# A minibinder against an Iapetusvirus virion structural protein

A tyrosine, set in a strand among hydrophobic neighbors, marked the site on this Iapetusvirus virion structural protein. The starting minibinder laid a helix across it and paired a strand with the target's sheet. All structures and binding effects described here were computed, not measured.

Target sequence: MSTRKELDQLYSNVRSAVAERGWVPIEVRDPKNGANNFIYTVGLTTLKLPEVVLTGASALSQSSRYLKDFIDALVNGAPFELDVPFTFKVVDSRSDNHNRSSLRRCMLRTLTPESIKEKAYFAVNQKVCLPTHGLVQLILADDQNRLPTEKGYNATLVQPLI

Starting binder: SNIKFEDDDDDGGKTIVISAPFNKEIIRELLEESGEFDEEESEEDALEALIEAIAREVEAEEENDDIDEEELLLMASLLLMARIFLALFSNQ

Co-folded model of the target and the binder:
């Protein structure tokens, strides 16, 4: 049936992408309300990194590129610190002007404490993968460099905190 | 179809795109396999049941010496999605 076939396709796509790259981004779109959009990662736990989610209407396209570039930096050994704002530089490599970049203040925000079972869902045997950080949220600053957790954040740039 | 596989122009990545909110049909399929489906549950209750069913399956896979890493990736994909959906709905 259609739903089961879609689940099998998801399984096949996740397996293929993780085998080729080590992780995969998954975008979830709500056509009725873009505030319910999100993009998250699968596979980073096997690399001893947290899985990352980005929420809100800006989660698609431009913010997806921010996420992918940020995750590539993490996979290549860039240090990170949870719940501490930082600035990340994203270079637009798709245009003829490859030296374009943008800086965006952001943060890896820890989520509400979760059950021990949730921390275990990325576990394989002790030699392959252990969850280290679970799931964290990447939040991005508005045009006045304010994060959604900060007073004065531009509410028209919807980024629901989860 | 609600699930698509899109290539990135940057020559480096693929993104899996799910075009609809997680819905009762996906939940029903997974819960029927576990034997816990209830058609009269609210969408939030069904999501919670799905999260619990996946968590039990992950725990069972962990306790076995023969862990199927590919099955864990599928379970993680769905568990993360369901948890994010529930968090978004709960903040309304």
């Amino acid at each position: 049936m259609s739903t089961r076939k879609e689940l099998d396709q998801l399984y096949s796509n996740v397996r293929s992408a993780v085998a080729e790259r080590g992780w995969v981004p998954i975008e979830v779109r709500d056509p009725k309300n873009g505030a319910n959009n999100f993009i998250y990662t699968v596979g980073l736990t096997t690399l001893k990194l947290p899985e990352v989610v980005l929420t809100g209407a800006s989660a698609l396209s431009q913010s997806s590129r921010y996420l992918k570039d940020f995750i590539d930096a993490l996979v290549n050994g860039a240090p990170f610190e949870l719940d501490v704002p930082f600035t990340f530089k994203v270079v637009d490599s798709r245009s003829d002007n490859h030296n374009r970049s943008s800086l965006r203040r952001c943060m890896l925000r820890t989520l509400t404490p979760e059950s021990i079972k949730e921390k275990a869902y990325f576990a394989v045997n002790q030699k392959v993968c252990l969850p280290t950080h679970g799931l964290v949220q990447l939040i991005l600053a508005d045009d006045q460099n304010r994060l959604p957790t900060e007073k004065g954040y531009n509410a028209t740039l919807v980024q629901p905190l989860i | 179809s609600n699930i698509k596989f899109e290539d990135d122009d940057d020559d480096g990545g693929k993104t899996i795109v799910i075009s609809a909110p997680f819905n009762k049909e996906i939940i029903r399929e997974l819960l029927e396999e576990s034997g816990e489906f209830d058609e009269e549950e609210s969408e939030e209750d069904a999501l919670e049941a799905l999260i619990e069913a996946i968590a039990r399956e992950v725990e069972a896979e962990e306790e076995n010496d023969d862990i199927d890493e590919e099955e864990l990736l599928l379970m993680a994909s769905l568990l993360l999605m369901a948890r994010i959906f529930l968090a978004l709905f709960s903040n309304q």

Spelled-out residues belong to the binder, and three-letter names such as Tyr40 to the target.

## The rim and the sheet

The first variant changed glycine 12 to glutamate, glutamate 33 to lysine and arginine 83 to methionine. The glycine had grazed Arg21, the glutamate had paired with Arg4, and the arginine had lacked a steady partner. The predicted verdict was neutral for binding. Glutamate 12 paired with Arg65 and methionine met Tyr121, perhaps offsetting the like charges introduced near Asp69 and Arg4.

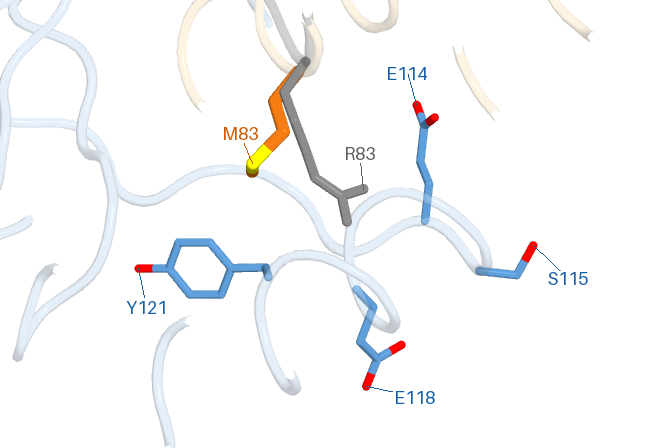
Arginine 83 to methionine near Glu118 and Tyr121, with the old side chain gray, the new one orange and target residues blue. Only one of the repeated predictions is pictured each time, with dashes for its possible hydrogen bonds; some don't hold up in repeat predictions, and the text doesn't count them.

Next came isoleucine 18 to alanine, glutamate 33 to glutamine and leucine 74 to isoleucine, replacing side chains that touched Ile26 and Val28, Arg4, and Tyr11, respectively. Predicted affinity decreased relative to the current lead, still the starting design. Alanine kept the backbone hydrogen bonds to Glu27 and Arg29 but lost the hydrophobic packing, a plausible cause.

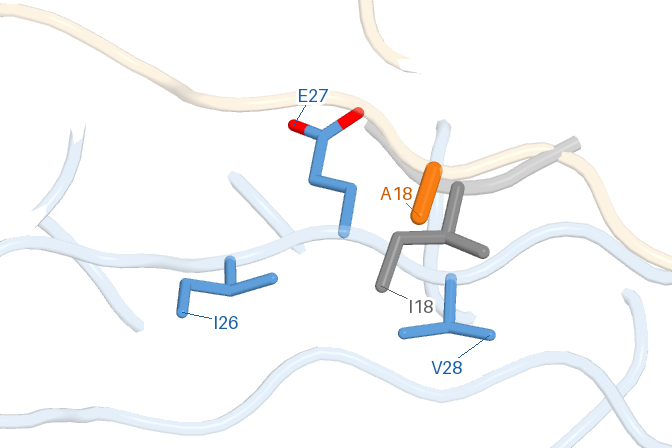
Isoleucine 18 to alanine beside Ile26, Glu27 and Val28.

Glutamate 29 to serine accompanied leucine 80 to phenylalanine and leucine 88 to methionine. The glutamate had rested on Thr3 and Arg4, and the leucines on patches around Tyr40 and Phe38. In the model, binding appeared essentially unaffected. Serine gave up most contact, while phenylalanine added Cys129 and methionine traded Ile162 for Thr55, suggesting that these patches accepted other hydrophobic shapes.

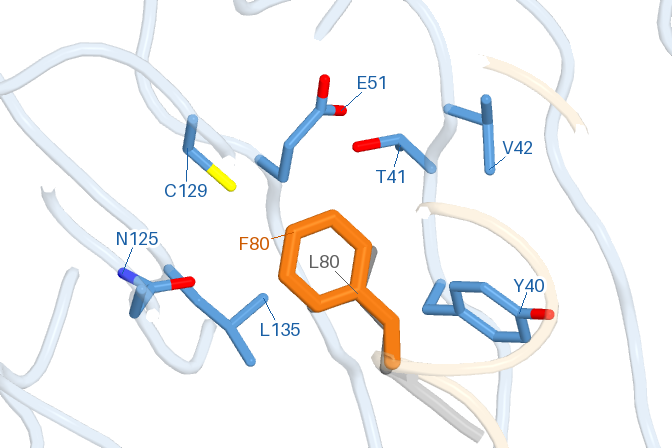
Leucine 80 to phenylalanine among Tyr40, Glu51, Cys129 and Leu135.

## The paired strand and its flanks

One variant combined isoleucine 18 to lysine, proline 21 to tyrosine and leucine 73 to methionine. The isoleucine had covered Ile26 and Val28, the proline had brushed Arg29 through Pro31, and the leucine had touched Val18 and Val42. The set was predicted to destabilize binding. The binder moved and all three positions lost their hold, probably in part because lysine's charge suited the hydrophobic surface poorly.

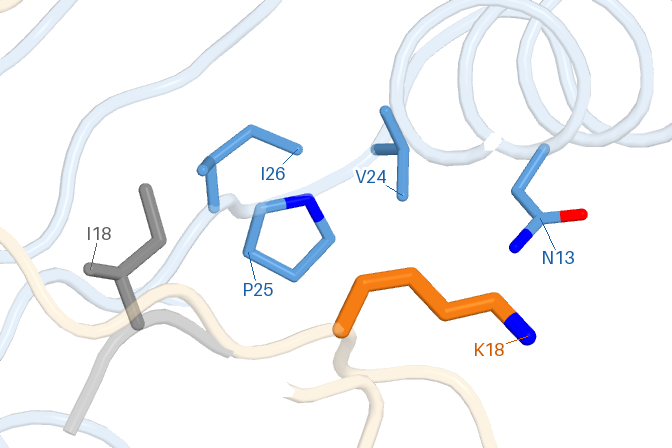
Isoleucine 18 to lysine near Val24, Pro25 and Ile26, with the old binder superimposed on the new placement.

Isoleucine 3 to threonine, isoleucine 18 to phenylalanine and isoleucine 67 to methionine followed. The first had touched Glu6 and Leu10, the second Ile26 and Val28, and the third nothing consistently. Computed affinity roughly matched the current lead. Threonine retained Leu10, and phenylalanine kept Val28 and the strand pairing, so hydrophobic bulk seemed acceptable at position 18.

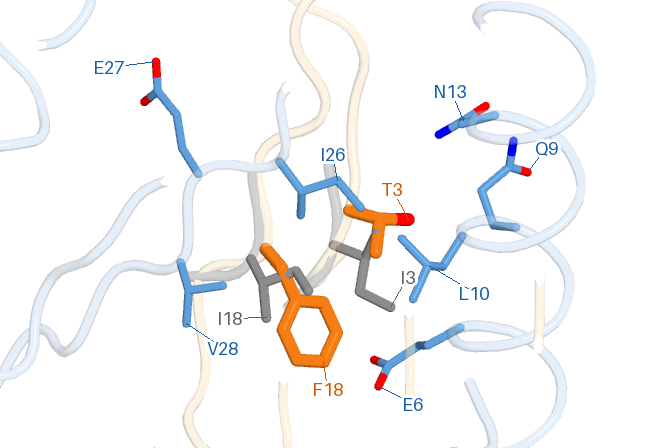
Isoleucine 18 to phenylalanine and isoleucine 3 to threonine, with Glu6, Leu10, Ile26 and Val28.

Isoleucine 16 to leucine was joined by glutamate 62 to lysine and alanine 87 to isoleucine. The isoleucine had nestled among Leu10, Asn13, Val14, Val24 and Ile26, the glutamate had been free, and the alanine had met Ile162. As modeled, the edits impaired binding. Leucine lost Val14 and Val24; lacking a branch at its beta carbon, it may have suited the strand less well.

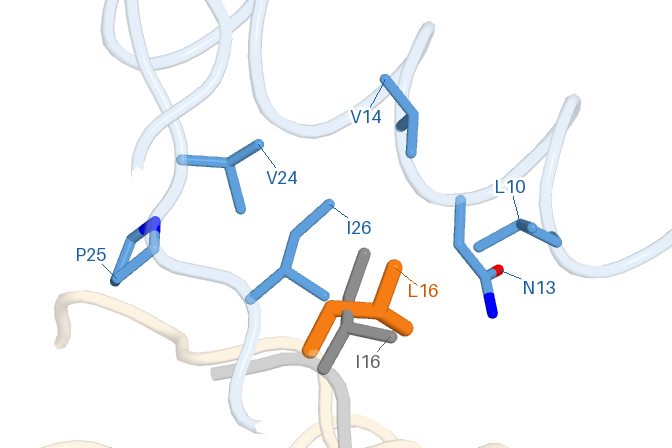
Isoleucine 16 to leucine among Leu10, Val14, Val24 and Ile26.

Lysine 14 to leucine, isoleucine 26 to valine and leucine 72 to glutamate came together. The lysine had skimmed the region around Arg21, the isoleucine had touched Thr3 and Leu7, and the leucine had no lasting contact. The computed verdict was destabilizing. Valine no longer reached Leu7, but the contacts otherwise explained little.

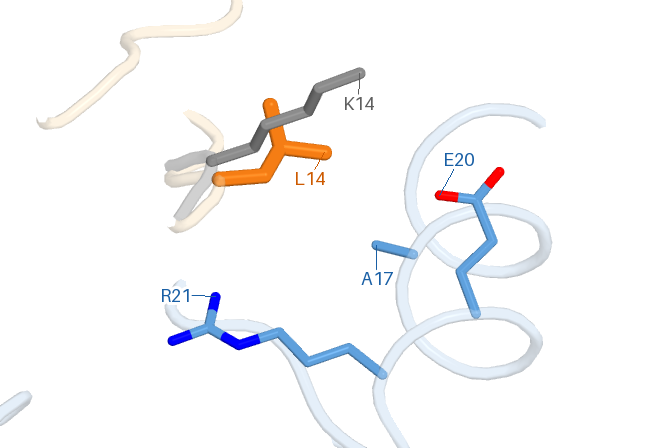
Lysine 14 to leucine near Ala17, Glu20 and Arg21.

## The helical faces

Another variant changed glycine 13 to asparagine, lysine 14 to arginine and isoleucine 84 to tyrosine. The first two had only grazed the Arg21 region, whereas the isoleucine had sat among Phe38, Tyr40, Val53, Leu135 and Ile162. Predicted affinity fell below the current lead's. Arginine paired with Glu20, but the binder shifted and tyrosine left Tyr40, Val53 and Leu135 to hydrogen-bond with the backbone of Asn36 and Asn37. It was probably too large and polar for the pocket.

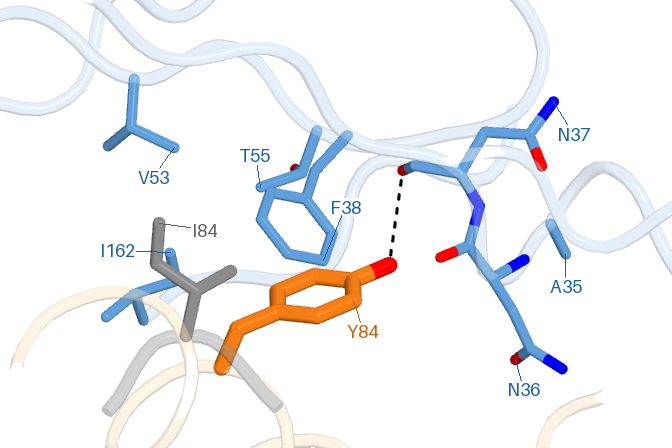
Isoleucine 84 to tyrosine among Asn36, Asn37, Phe38, Val53 and Ile162.

Isoleucine 16 to valine, glutamate 29 to methionine and leucine 73 to phenylalanine altered residues lying against Val14 and Val24, Thr3 and Arg4, and Val18 and Val42, respectively. The model indicated enhanced binding, and this variant became the current lead. Valine kept the beta branch and most packing, methionine reached Glu6 and Leu7, and phenylalanine added Gly43. Broader nonpolar contact may have helped, though no edit was isolated.

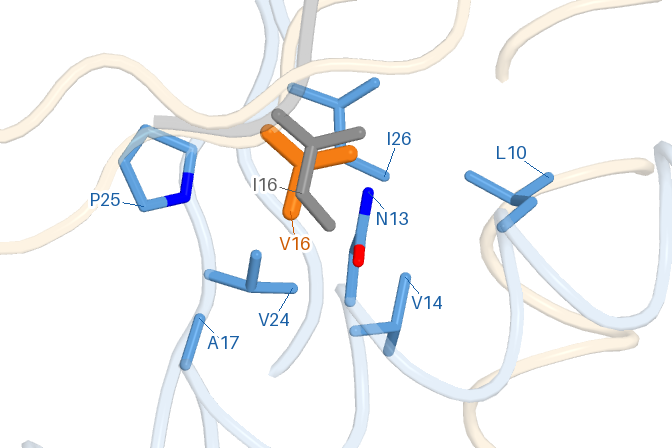
Isoleucine 16 to valine among Asn13, Val14, Val24 and Ile26.

## Around Tyr40 and the sheet edge

Alanine 20 to methionine, asparagine 23 to aspartate and serine 77 to glutamine were made on that lead. The old residues had hydrogen-bonded to Arg29, to Asp30 and Asn36, and to Tyr40, respectively. The prediction was strongly destabilizing. The binder shifted, aspartate lost the asparagine's bonds, and glutamine met Val42 without the backbone bond to Tyr40, suggesting crowding beneath the helix.

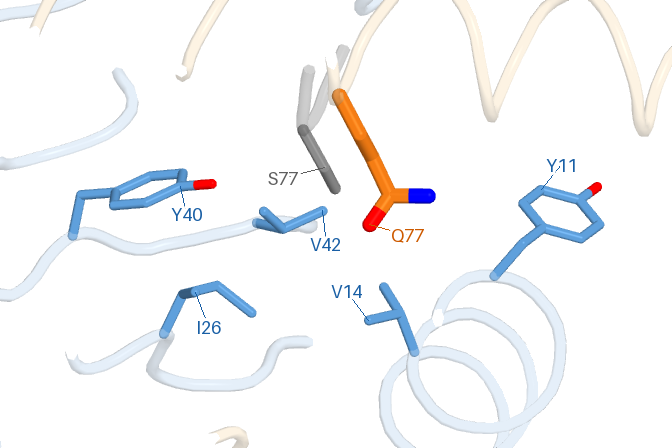
Serine 77 to glutamine near Tyr11, Tyr40 and Val42.

Glycine 12 to aspartate, isoleucine 18 to valine and methionine 29 to glutamate replaced a backbone bond to Arg21, packing on Leu10 and Ile26, and contact with Thr3, Glu6 and Leu7, respectively. Computed affinity dropped far below the current lead's. In the displaced binder, aspartate lost Arg21, valine traded Ile26 for Val28, and glutamate kept only Thr3. Each loss could have contributed.

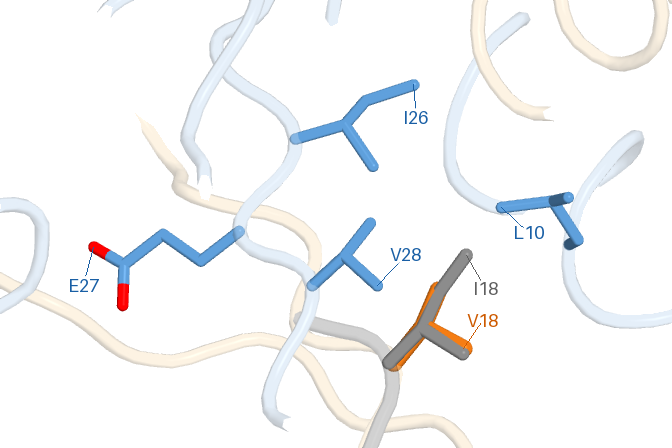
Isoleucine 18 to valine beside Leu10, Ile26 and Val28.

Isoleucine 18 to valine recurred with serine 19 to threonine and serine 77 to glutamine. The isoleucine had touched Leu10 and Ile26, serine 19 had skimmed Arg29, and serine 77 had bonded to Tyr40. Modeled binding was severely impaired. Threonine reached Pro31, but the binder moved, and the Ile26 and Tyr40 contacts at the other edited positions disappeared, likely outweighing that gain.

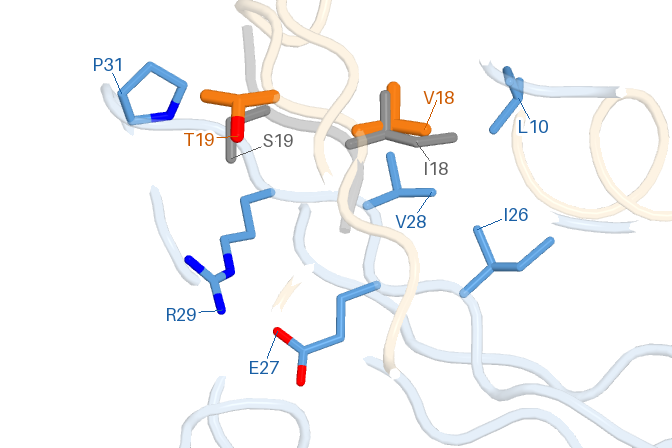
Isoleucine 18 to valine and serine 19 to threonine, with Leu10, Ile26, Val28 and Pro31.

Valine 17 to isoleucine and alanine 20 to methionine, both at residues touching Arg29, were combined with serine 77 to glutamine, opposite Tyr40. The computed effect was heavily destabilizing. Isoleucine met Glu27 and methionine kept its backbone bond, but the binder was displaced and glutamine again lost Tyr40. That recurring pattern suggested position 77 had little spare room.

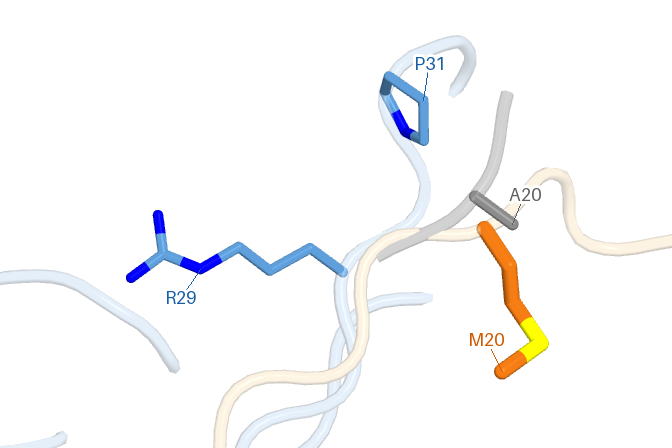
Alanine 20 to methionine near Arg29 and Pro31.

Isoleucine 18 to valine was also tried with glutamate 70 to glutamine and alanine 76 to glutamate. The isoleucine had covered Leu10 and Ile26, the glutamate had engaged Tyr11 and Arg15, and the alanine had brushed Val42. Predicted affinity decreased sharply. The binder shifted, valine kept only backbone bonds, and glutamate 76 met Val128. Lost packing and the missing Arg15 salt bridge were both plausible causes.

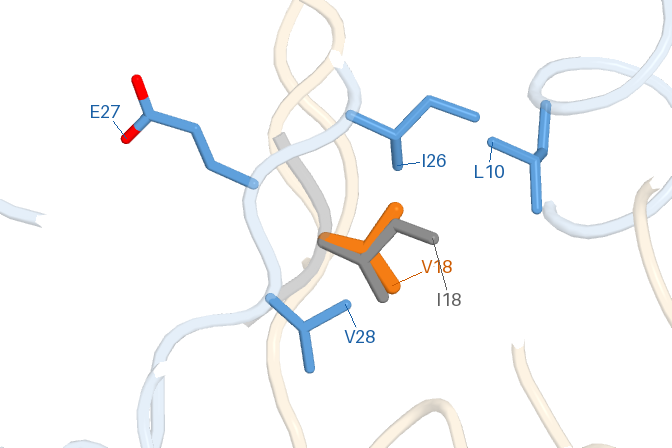
Isoleucine 18 to valine near Leu10, Ile26 and Val28.

## The target's two termini

Glutamate 33 to tyrosine, leucine 88 to isoleucine and asparagine 91 to serine replaced residues contacting Arg4 and Leu7; Phe38, Pro160 and Ile162; and the Leu161 backbone, respectively. In the model, binding appeared enhanced, and these edits were retained. Tyrosine spread over Arg4, Leu7 and Asp8, hydrogen-bonding to the last, which may have more than replaced the salt bridge. Isoleucine traded Ile162 for Thr55, while serine lost the Leu161 bond.

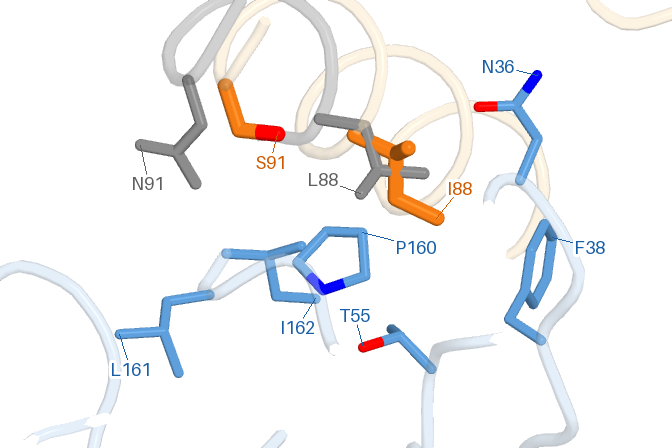
Leucine 88 to isoleucine and asparagine 91 to serine, with Phe38, Thr55, Pro160 and Leu161.

## The whole interface

This variant was the best overall, predicted to bind far better than the start, with a confidently modeled interface. It carried valine 16, methionine 29, tyrosine 33, phenylalanine 73, isoleucine 88 and serine 91.

Final binder: SNIKFEDDDDDGGKTVVISAPFNKEIIRMLLEYSGEFDEEESEEDALEALIEAIAREVEAEEENDDIDEEELFLMASLLLMARIFLAIFSSQ

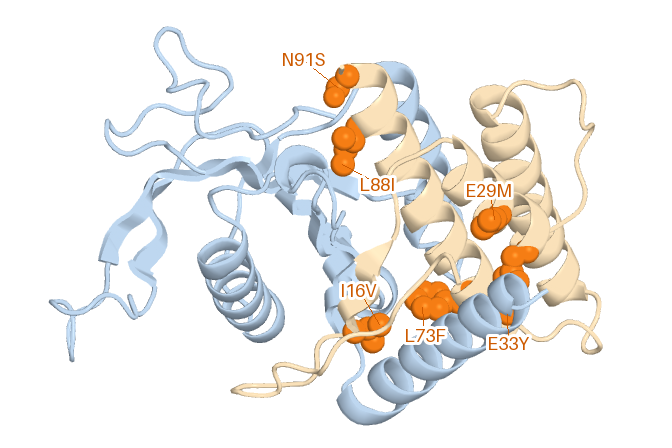
The final complex, with the target pale blue, the binder pale orange and side chains differing from the start as orange spheres.

The predictions favored a binder strand paired with Pro25, Glu27 and Arg29, bearing a beta-branched residue at 16 and a large hydrophobe at 18. They favored a helix covering Phe38 and Tyr40 with hydrophobes at 80, 81, 84, 85 and 88, a small serine at 77, phenylalanine at 73 against Val42, and glutamate at 70 facing Arg15. Methionine 29 and tyrosine 33 suited the target's first helix. Although edits were only tested in groups, the predictions argued against leucine at 16, smaller or charged residues at 18, methionine at 20, glutamine at 77 and tyrosine at 84.